# Reading side-chain swaps in a minibinder against a DUF4326 protein

The target is a DUF4326 domain-containing protein from a Poribacteria bacterium: MQTLRSDTDTLHTSDDGRYTIRVVKRQRTKPLPDGARYVGRPTALGSRFKLKDASDEARAATISTFAEDFADEGAWEPKRAERVAELLAELRETGELTLACWCAPKACHADVISEYLLTRA

The starting design is a 66-residue minibinder: NAAAAVAAIVLIAALRKALKRKKGEVSEEEVEKHRERYEIYKRKGYVTKEQAKIIEKLLEELKKLV

This is the structural model for those sequences.
């Protein structure tokens, strides 16, 4: 997965260039773009793990905890498994996916989901 | 580079998950697949010095479960 961060978006591309995932920031004052899929809480793909502070270390630790939780696919609730399958099908069918969260373009749990999907598309 | 940090974080998480298994539940092929992925990430500059130390240790421990 190759990643480019801009001031507004993060773009993930598969190594073969066939698939892309864009992570956009959800904004309180604007609707999500058409086709954007919100992956924050309280959705099935939301992270249960909150930042302790604004430091880079706290951000990396929170992402690590989510990554370990997400790696345990056998423990996924049915709604999470269903949502992941829907996103993977959309990515395979269209070659593109847009995810929305509050933290973009800073590193967040949506980047972990993006890595998972791109390695399986 | 935030992208490099996430890729290595995902690899570390996968290795720690694999280490929760019992001896004999891990194949040589699985260990080699993780090592190959690590070498690719290292070559691309996705792994910090600190992350490399962690990954090397986790791979050694995983090999003991083969």

The target site includes a helical stretch from Ala60 to Ala71, followed by Asp72, and another from Asp111 to Thr119. The first few residues of the chain and the loop residues Asp15 and Ala107 complete it.

All structures and outcomes here are computed predictions, with no experiment to confirm them. Every swap is in the binder, and each candidate is built from, and compared with, the best design so far.

## 1. Positions 16 and 46

First come leucine in place of Arg16, in the first helix, and tryptophan in place of Tyr46, in a loop: predicted binding worsens. Neither this candidate nor the starting design can be placed reliably on the target, so contacts cannot explain the difference. The starting design stays.

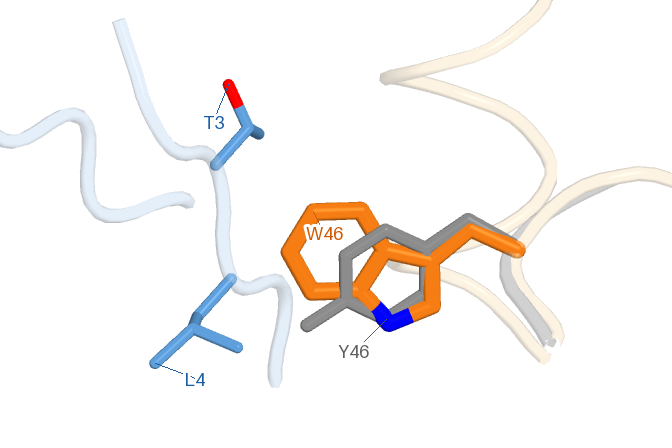
Tryptophan in place of Tyr46 near target Thr3 and Leu4, with the old binder overlaid on the new pose (old side chain gray, new one orange, target residues blue). Each close-up shows one of several predicted models, with close polar atoms joined by dashes; the text counts only contacts that most of the models share.

## 2. Positions 17 and 44

From what the model says, glutamine in place of Lys17 with threonine in place of Lys44 likely enhances binding greatly. The binder now takes up a well-defined position. Gln17, in the first helix, rests against target Ala71 and Asp72 and hydrogen-bonds to the latter, a natural pairing of amide and carboxylate. Thr44, in the second helix, only grazes target Gln2. The contacts point toward Gln17, though neither swap is tested alone. Both carry forward.

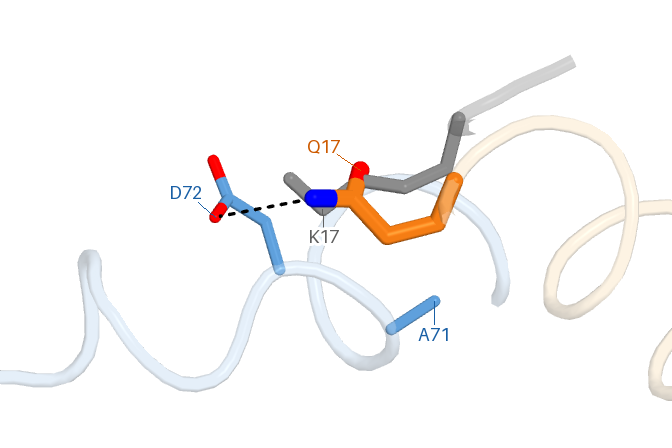
Glutamine in place of Lys17, with target Ala71 and Asp72.

## 3. Positions 2 and 6

Given asparagine in place of Ala2 and alanine in place of Val6, the binder is expected to bind much less strongly. In the first helix, Val6 normally sits against target Ile63 and Asp111, while Ala2 just brushes Ala107. The candidate has no dependable placement, perhaps because removing valine's two methyl groups leaves a gap.

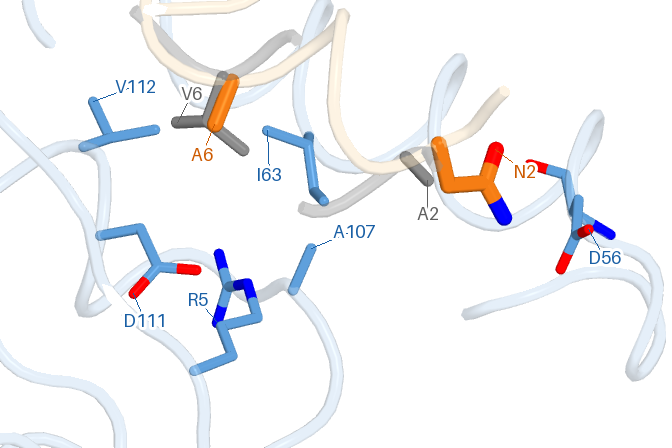
Alanine in place of Val6 and asparagine in place of Ala2, overlaid on the earlier pose near target Ile63, Ala107 and Asp111.

## 4. Positions 40 and 41

For predicted binding, alanine in place of Ile40 with phenylalanine in place of Tyr41 is roughly inconsequential. In the second helix, position 40 gives up its contact with target Asp15, and Phe41, lacking a hydroxyl, loses the hydrogen bond to Glu115. Binder Ala3 gains a contact with target Thr3, which may compensate. Neither swap is kept.

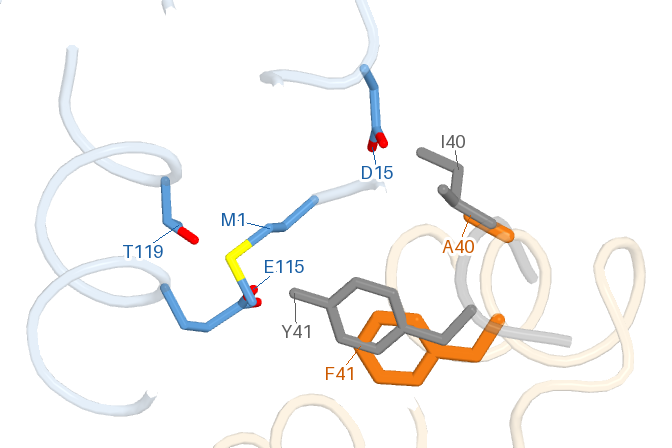
Phenylalanine in place of Tyr41 and alanine in place of Ile40, with target Met1, Asp15 and Glu115.

## 5. Positions 40 and 41 again

The computed outcome of arginine in place of Ile40 with phenylalanine in place of Tyr41 is essentially no change. Arg40 forms a salt bridge with target Asp15, while Phe41 again loses tyrosine's contact with Met1 and hydrogen bond to Glu115. Gain and loss may cancel, or both may be small. Candidate 2 remains the best design so far.

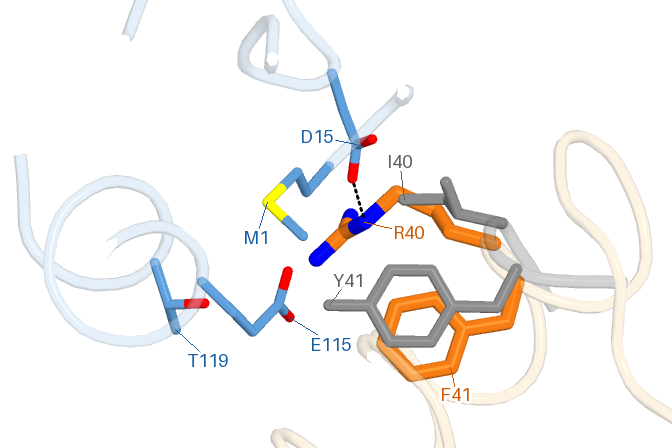
Phenylalanine in place of Tyr41 and arginine in place of Ile40, with target Met1, Asp15 and Glu115.

## 6. Positions 3 and 9

Here the swaps are methionine in place of Ala3 and lysine in place of Ile9: predicted binding worsens sharply. Ala3 lies against target Arg5, with a backbone hydrogen bond, and Ile9 covers target Ile63 and Ser64. After the swaps, no clear binding mode remains. Putting a charge against nonpolar Ile63 could be costly, as could crowding at position 3.

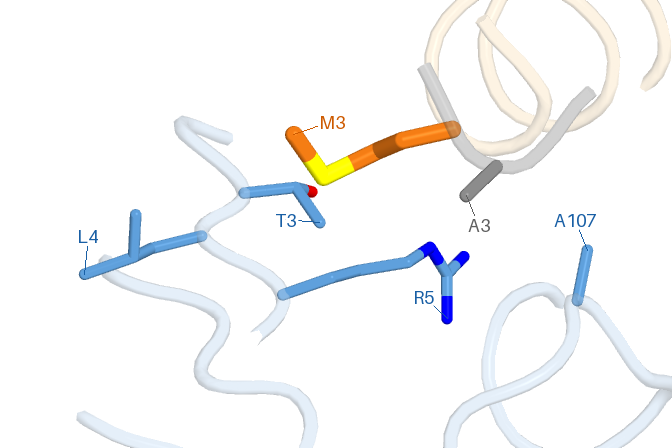
Methionine in place of Ala3, overlaid on the earlier pose near target Thr3, Arg5 and Ala107.

## 7. Positions 3 and 17

According to the model, tyrosine in place of Ala3 with leucine in place of Gln17 likely diminishes binding greatly. The binder's position becomes uncertain. Leucine cannot reproduce glutamine's hydrogen bond to target Asp72, and a ring may not fit where alanine meets target Arg5. Either could be responsible.

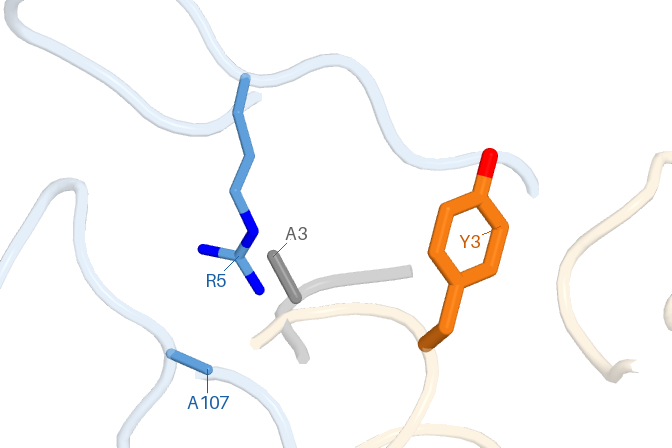
Tyrosine in place of Ala3, overlaid on the earlier pose near target Arg5 and Ala107.

## 8. Positions 7 and 13

With valine in place of Ala7 and methionine in place of Ala13, the binder is predicted to bind far more weakly. Ala7 only skims target Met1, but Ala13 nestles against target Ala67 and Glu68. The candidate no longer docks convincingly, possibly because a long side chain at 13 holds the binder and target helices apart.

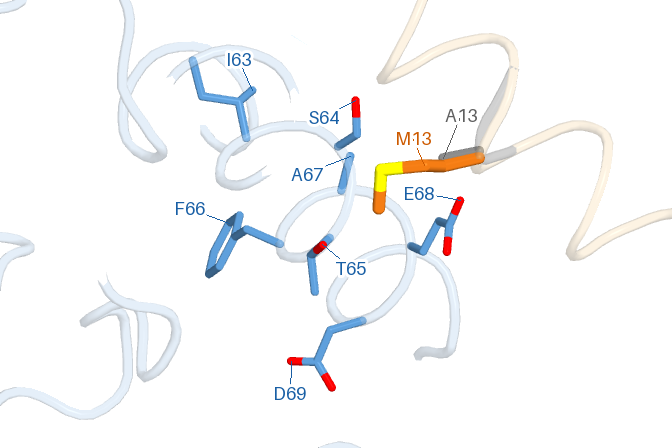
Methionine in place of Ala13, overlaid on the earlier pose near target Ser64, Ala67 and Glu68.

## 9. Positions 3 and 6

For modelled binding, phenylalanine in place of Ala3 with tryptophan in place of Val6 is very harmful. Two aromatics replace compact residues facing target Arg5, Ile63 and Asp111, and no trustworthy arrangement emerges. Extra hydrophobic surface helps only where it fits, and here it probably does not.

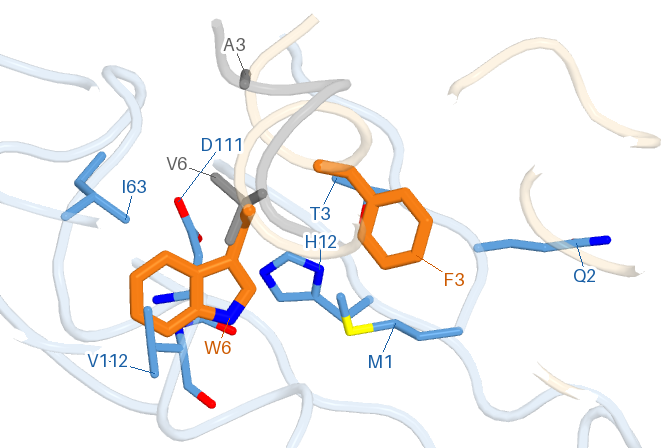
Tryptophan in place of Val6 and phenylalanine in place of Ala3, overlaid on the earlier pose near target Thr3, Ile63 and Asp111.

## 10. Positions 40 and 44

The predicted outcome of alanine in place of Ile40 with lysine in place of Thr44 is a large improvement. Where threonine hardly reaches target Gln2, the restored lysine lies against it and forms a salt bridge with target Asp15, which position 40 no longer contacts. Elsewhere, binder Tyr46 gains a hydrogen bond to target Gln2, and binder Ala3 settles against target Thr3.

Ala40 brings no net gain in candidate 4, which suggests that lysine matters more, although the shorter neighbor may give it room. Both swaps carry forward in the new best design so far.

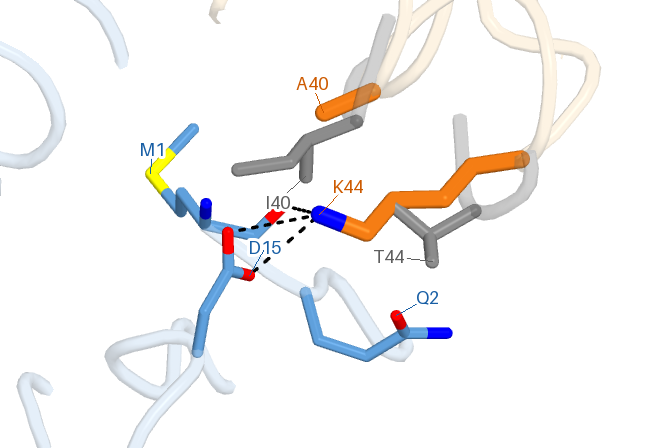
Lysine in place of Thr44 and alanine in place of Ile40, with target Met1, Gln2 and Asp15.

## 11. Positions 9 and 16

Next are phenylalanine in place of Ile9 and methionine in place of Arg16: computed binding falls steeply. Ile9 fits among target Ala60, Ile63 and Ser64, and Arg16 forms a salt bridge with target Glu68. Neutral methionine cannot keep that bridge, and a rigid ring may suit isoleucine's space poorly. Either might explain why the candidate finds no settled position.

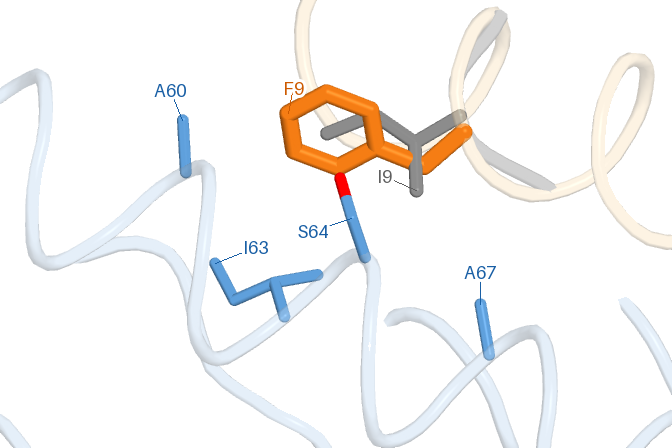
Phenylalanine in place of Ile9, overlaid on the earlier pose near target Ala60, Ile63 and Ser64.

## 12. Positions 13 and 17

The model indicates that arginine in place of Ala13 with tyrosine in place of Gln17 likely weakens binding severely. The interface is no longer well defined. Arginine near target Glu68 looks attractive on charge alone, but it may be too large for alanine's spot. Tyrosine also replaces the amide beside target Ala71 and Asp72, so the cause is unresolved.

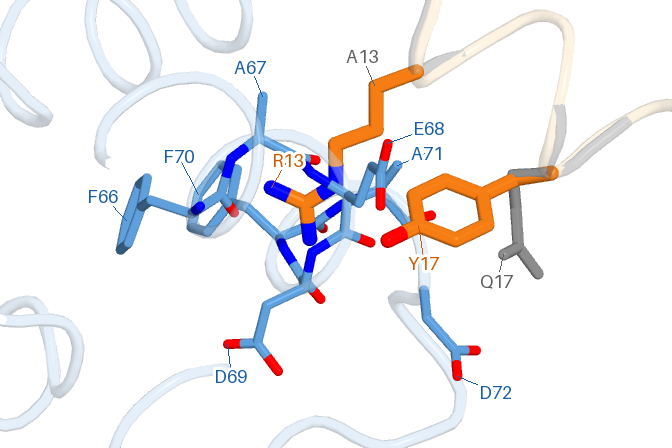
Arginine in place of Ala13 and tyrosine in place of Gln17, overlaid on the earlier pose near target Ala67, Glu68, Ala71 and Asp72.

## 13. Positions 2 and 13

If the binder takes tryptophan in place of Ala2 and asparagine in place of Ala13, it is expected to bind much less strongly. Its placement becomes unreliable. Ala2 has only glancing contact with target Arg5 and Ala107, whereas Ala13 sits close against Ala67 and Glu68. Even modest growth at 13 may be too much, though tryptophan could contribute.

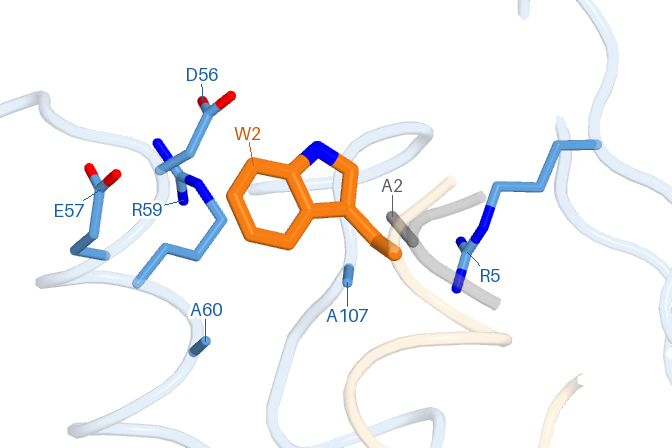
Tryptophan in place of Ala2, with target Arg5, Asp56 and Ala107.

## 14. Positions 2 and 37

For predicted binding, tyrosine in place of Ala2 with glutamine in place of Arg37 is harmful. Tyr2 finds room against target Asp56 and Ala107. In the second helix, Arg37's salt bridge with target Glu115 becomes a hydrogen bond from neutral glutamine. Losing the charge pair plausibly outweighs the added packing.

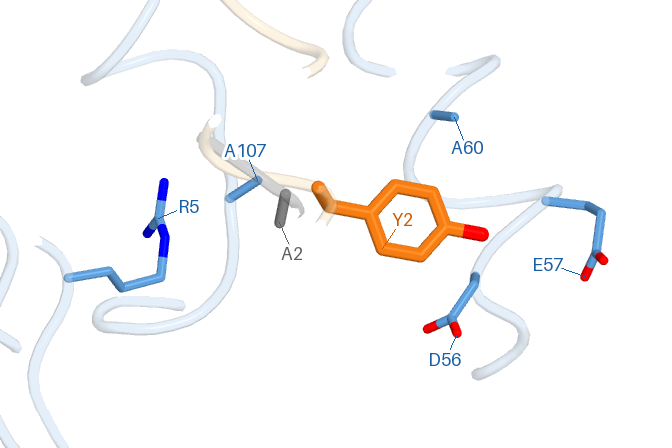
Tyrosine in place of Ala2, with target Arg5, Asp56 and Ala107.

## 15. Positions 14 and 41

The modelled outcome of glutamine in place of Ala14 with tryptophan in place of Tyr41 is a large loss. Position 14 only grazes target Ala71, before and after. Trp41 leans on target Glu115 but loses tyrosine's hydrogen bond to it and the contact with Met1. Binder Tyr46 also loses its hydrogen bonds to target Gln2 and the Thr3 backbone, so the larger ring may disturb this whole patch.

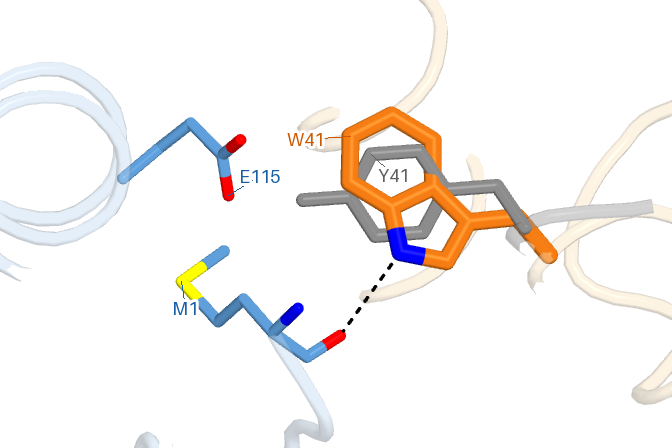
Tryptophan in place of Tyr41, with target Met1 and Glu115.

## 16. Positions 2 and 17

This time the swaps are glutamate in place of Ala2 and isoleucine in place of Gln17: predicted binding worsens greatly. No convincing complex forms in the model. Branched, nonpolar isoleucine is probably a poor substitute for the amide beside target Asp72. Glutamate adds a charge where alanine brushes target Arg5 and Ala107, and its share is unknown.

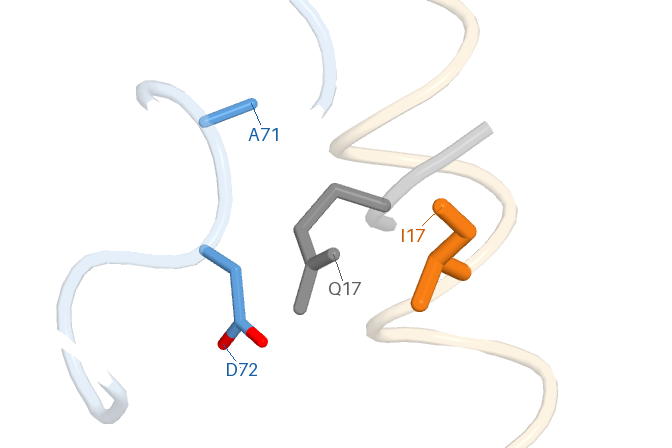
Isoleucine in place of Gln17, overlaid on the earlier pose near target Ala71 and Asp72.

## 17. Positions 10 and 17

Going by the model, tyrosine in place of Val10 with arginine in place of Gln17 likely diminishes binding greatly. Val10 tucks against target Val112 and Glu115, where a ring may be too bulky. Arginine could in principle pair with target Asp72, yet the candidate has no reliable docking position.

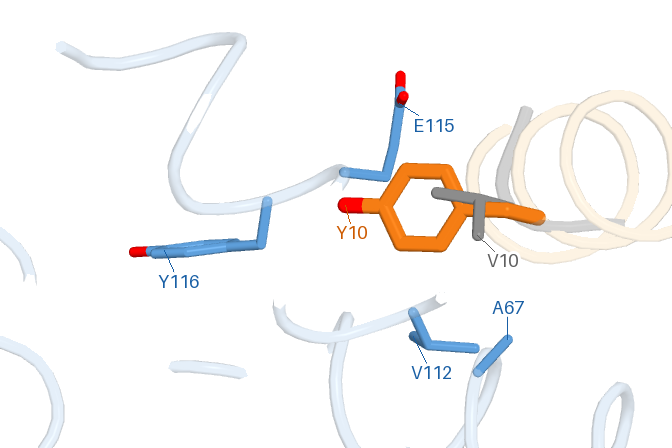
Tyrosine in place of Val10, with target Ala67, Val112, Glu115 and Tyr116.

## 18. Positions 10 and 17 again

With isoleucine in place of Val10 and arginine in place of Gln17, the binder is predicted to bind far less strongly. Its position is again undefined, although isoleucine adds just one carbon beside target Val112. Suspicion falls on the shared arginine, but a very tight fit at position 10 would also explain both results.

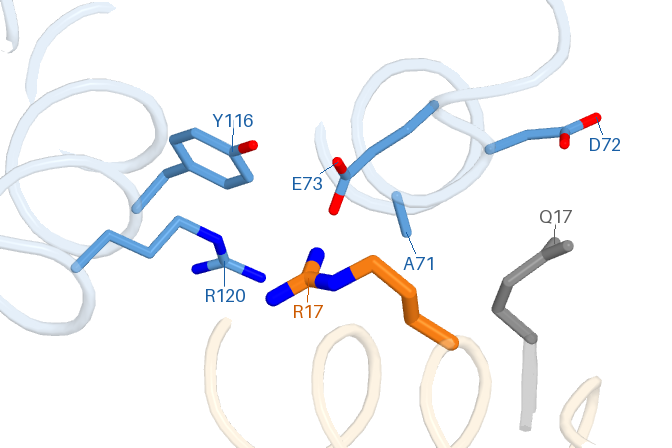
Arginine in place of Gln17, with target Ala71, Asp72 and Arg120.

## 19. Positions 3 and 44

For computed binding, glycine in place of Ala3 with glutamate in place of Lys44 is harmful. Without alanine's methyl group, position 3 only skims target Thr3 and Arg5. Glu44 replaces the salt bridge to target Asp15 with a nearby like charge, and binder Tyr46 loses its hydrogen bond to target Gln2. Repulsion is a likely cause, and glycine may also loosen the helix.

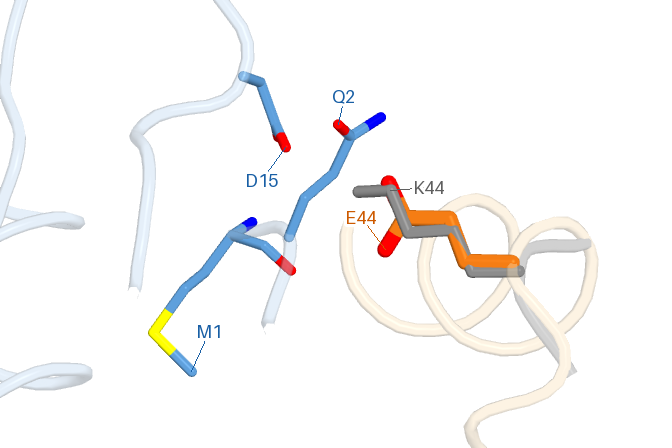
Glutamate in place of Lys44, with target Met1, Gln2 and Asp15.

## What this target wants from a binder

The best design overall is candidate 10: NAAAAVAAIVLIAALRQALKRKKGEVSEEEVEKHRERYEAYKRKGYVTKEQAKIIEKLLEELKKLV

It has a confidently modelled interface and is predicted to bind far better than the starting design. Because position 44 returns to lysine, the only net changes are glutamine in place of Lys17 and alanine in place of Ile40.

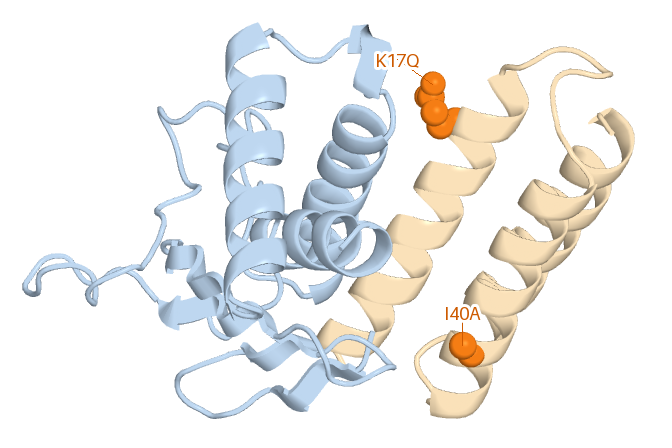
The whole final complex, with the target pale blue, the binder pale orange and the side chains that differ from the start as orange spheres.

On the binder's first helix, the predictions favor a compact nonpolar face: Ala3 against target Thr3, Val6 and Ile9 around Ile63, Val10 against Val112, and Ala13 against Ala67 and Glu68. Beyond that face, they favor glutamine at 17 beside target Ala71 and Asp72.

They also favor positive partners for three target acids: Arg16 for Glu68, Arg37 for Glu115 and Lys44 for Asp15, with a small alanine at 40. Binder Tyr41 hydrogen-bonds to target Glu115, though phenylalanine appears tolerable there, and binder Tyr46 hydrogen-bonds to target Gln2 and Thr3.

Since the swaps come in pairs, rules for single positions remain inferences. With that caution, the predictions argue against bulk at 3 and 13, resizing Val6 or Val10, a charge or ring at 9, tryptophan at 41, an acid at 44, and neutral replacements for Arg16 or Arg37. At 17, they favor keeping the neutral amide over the hydrophobic, aromatic and positive side chains tried, despite the target acid next door.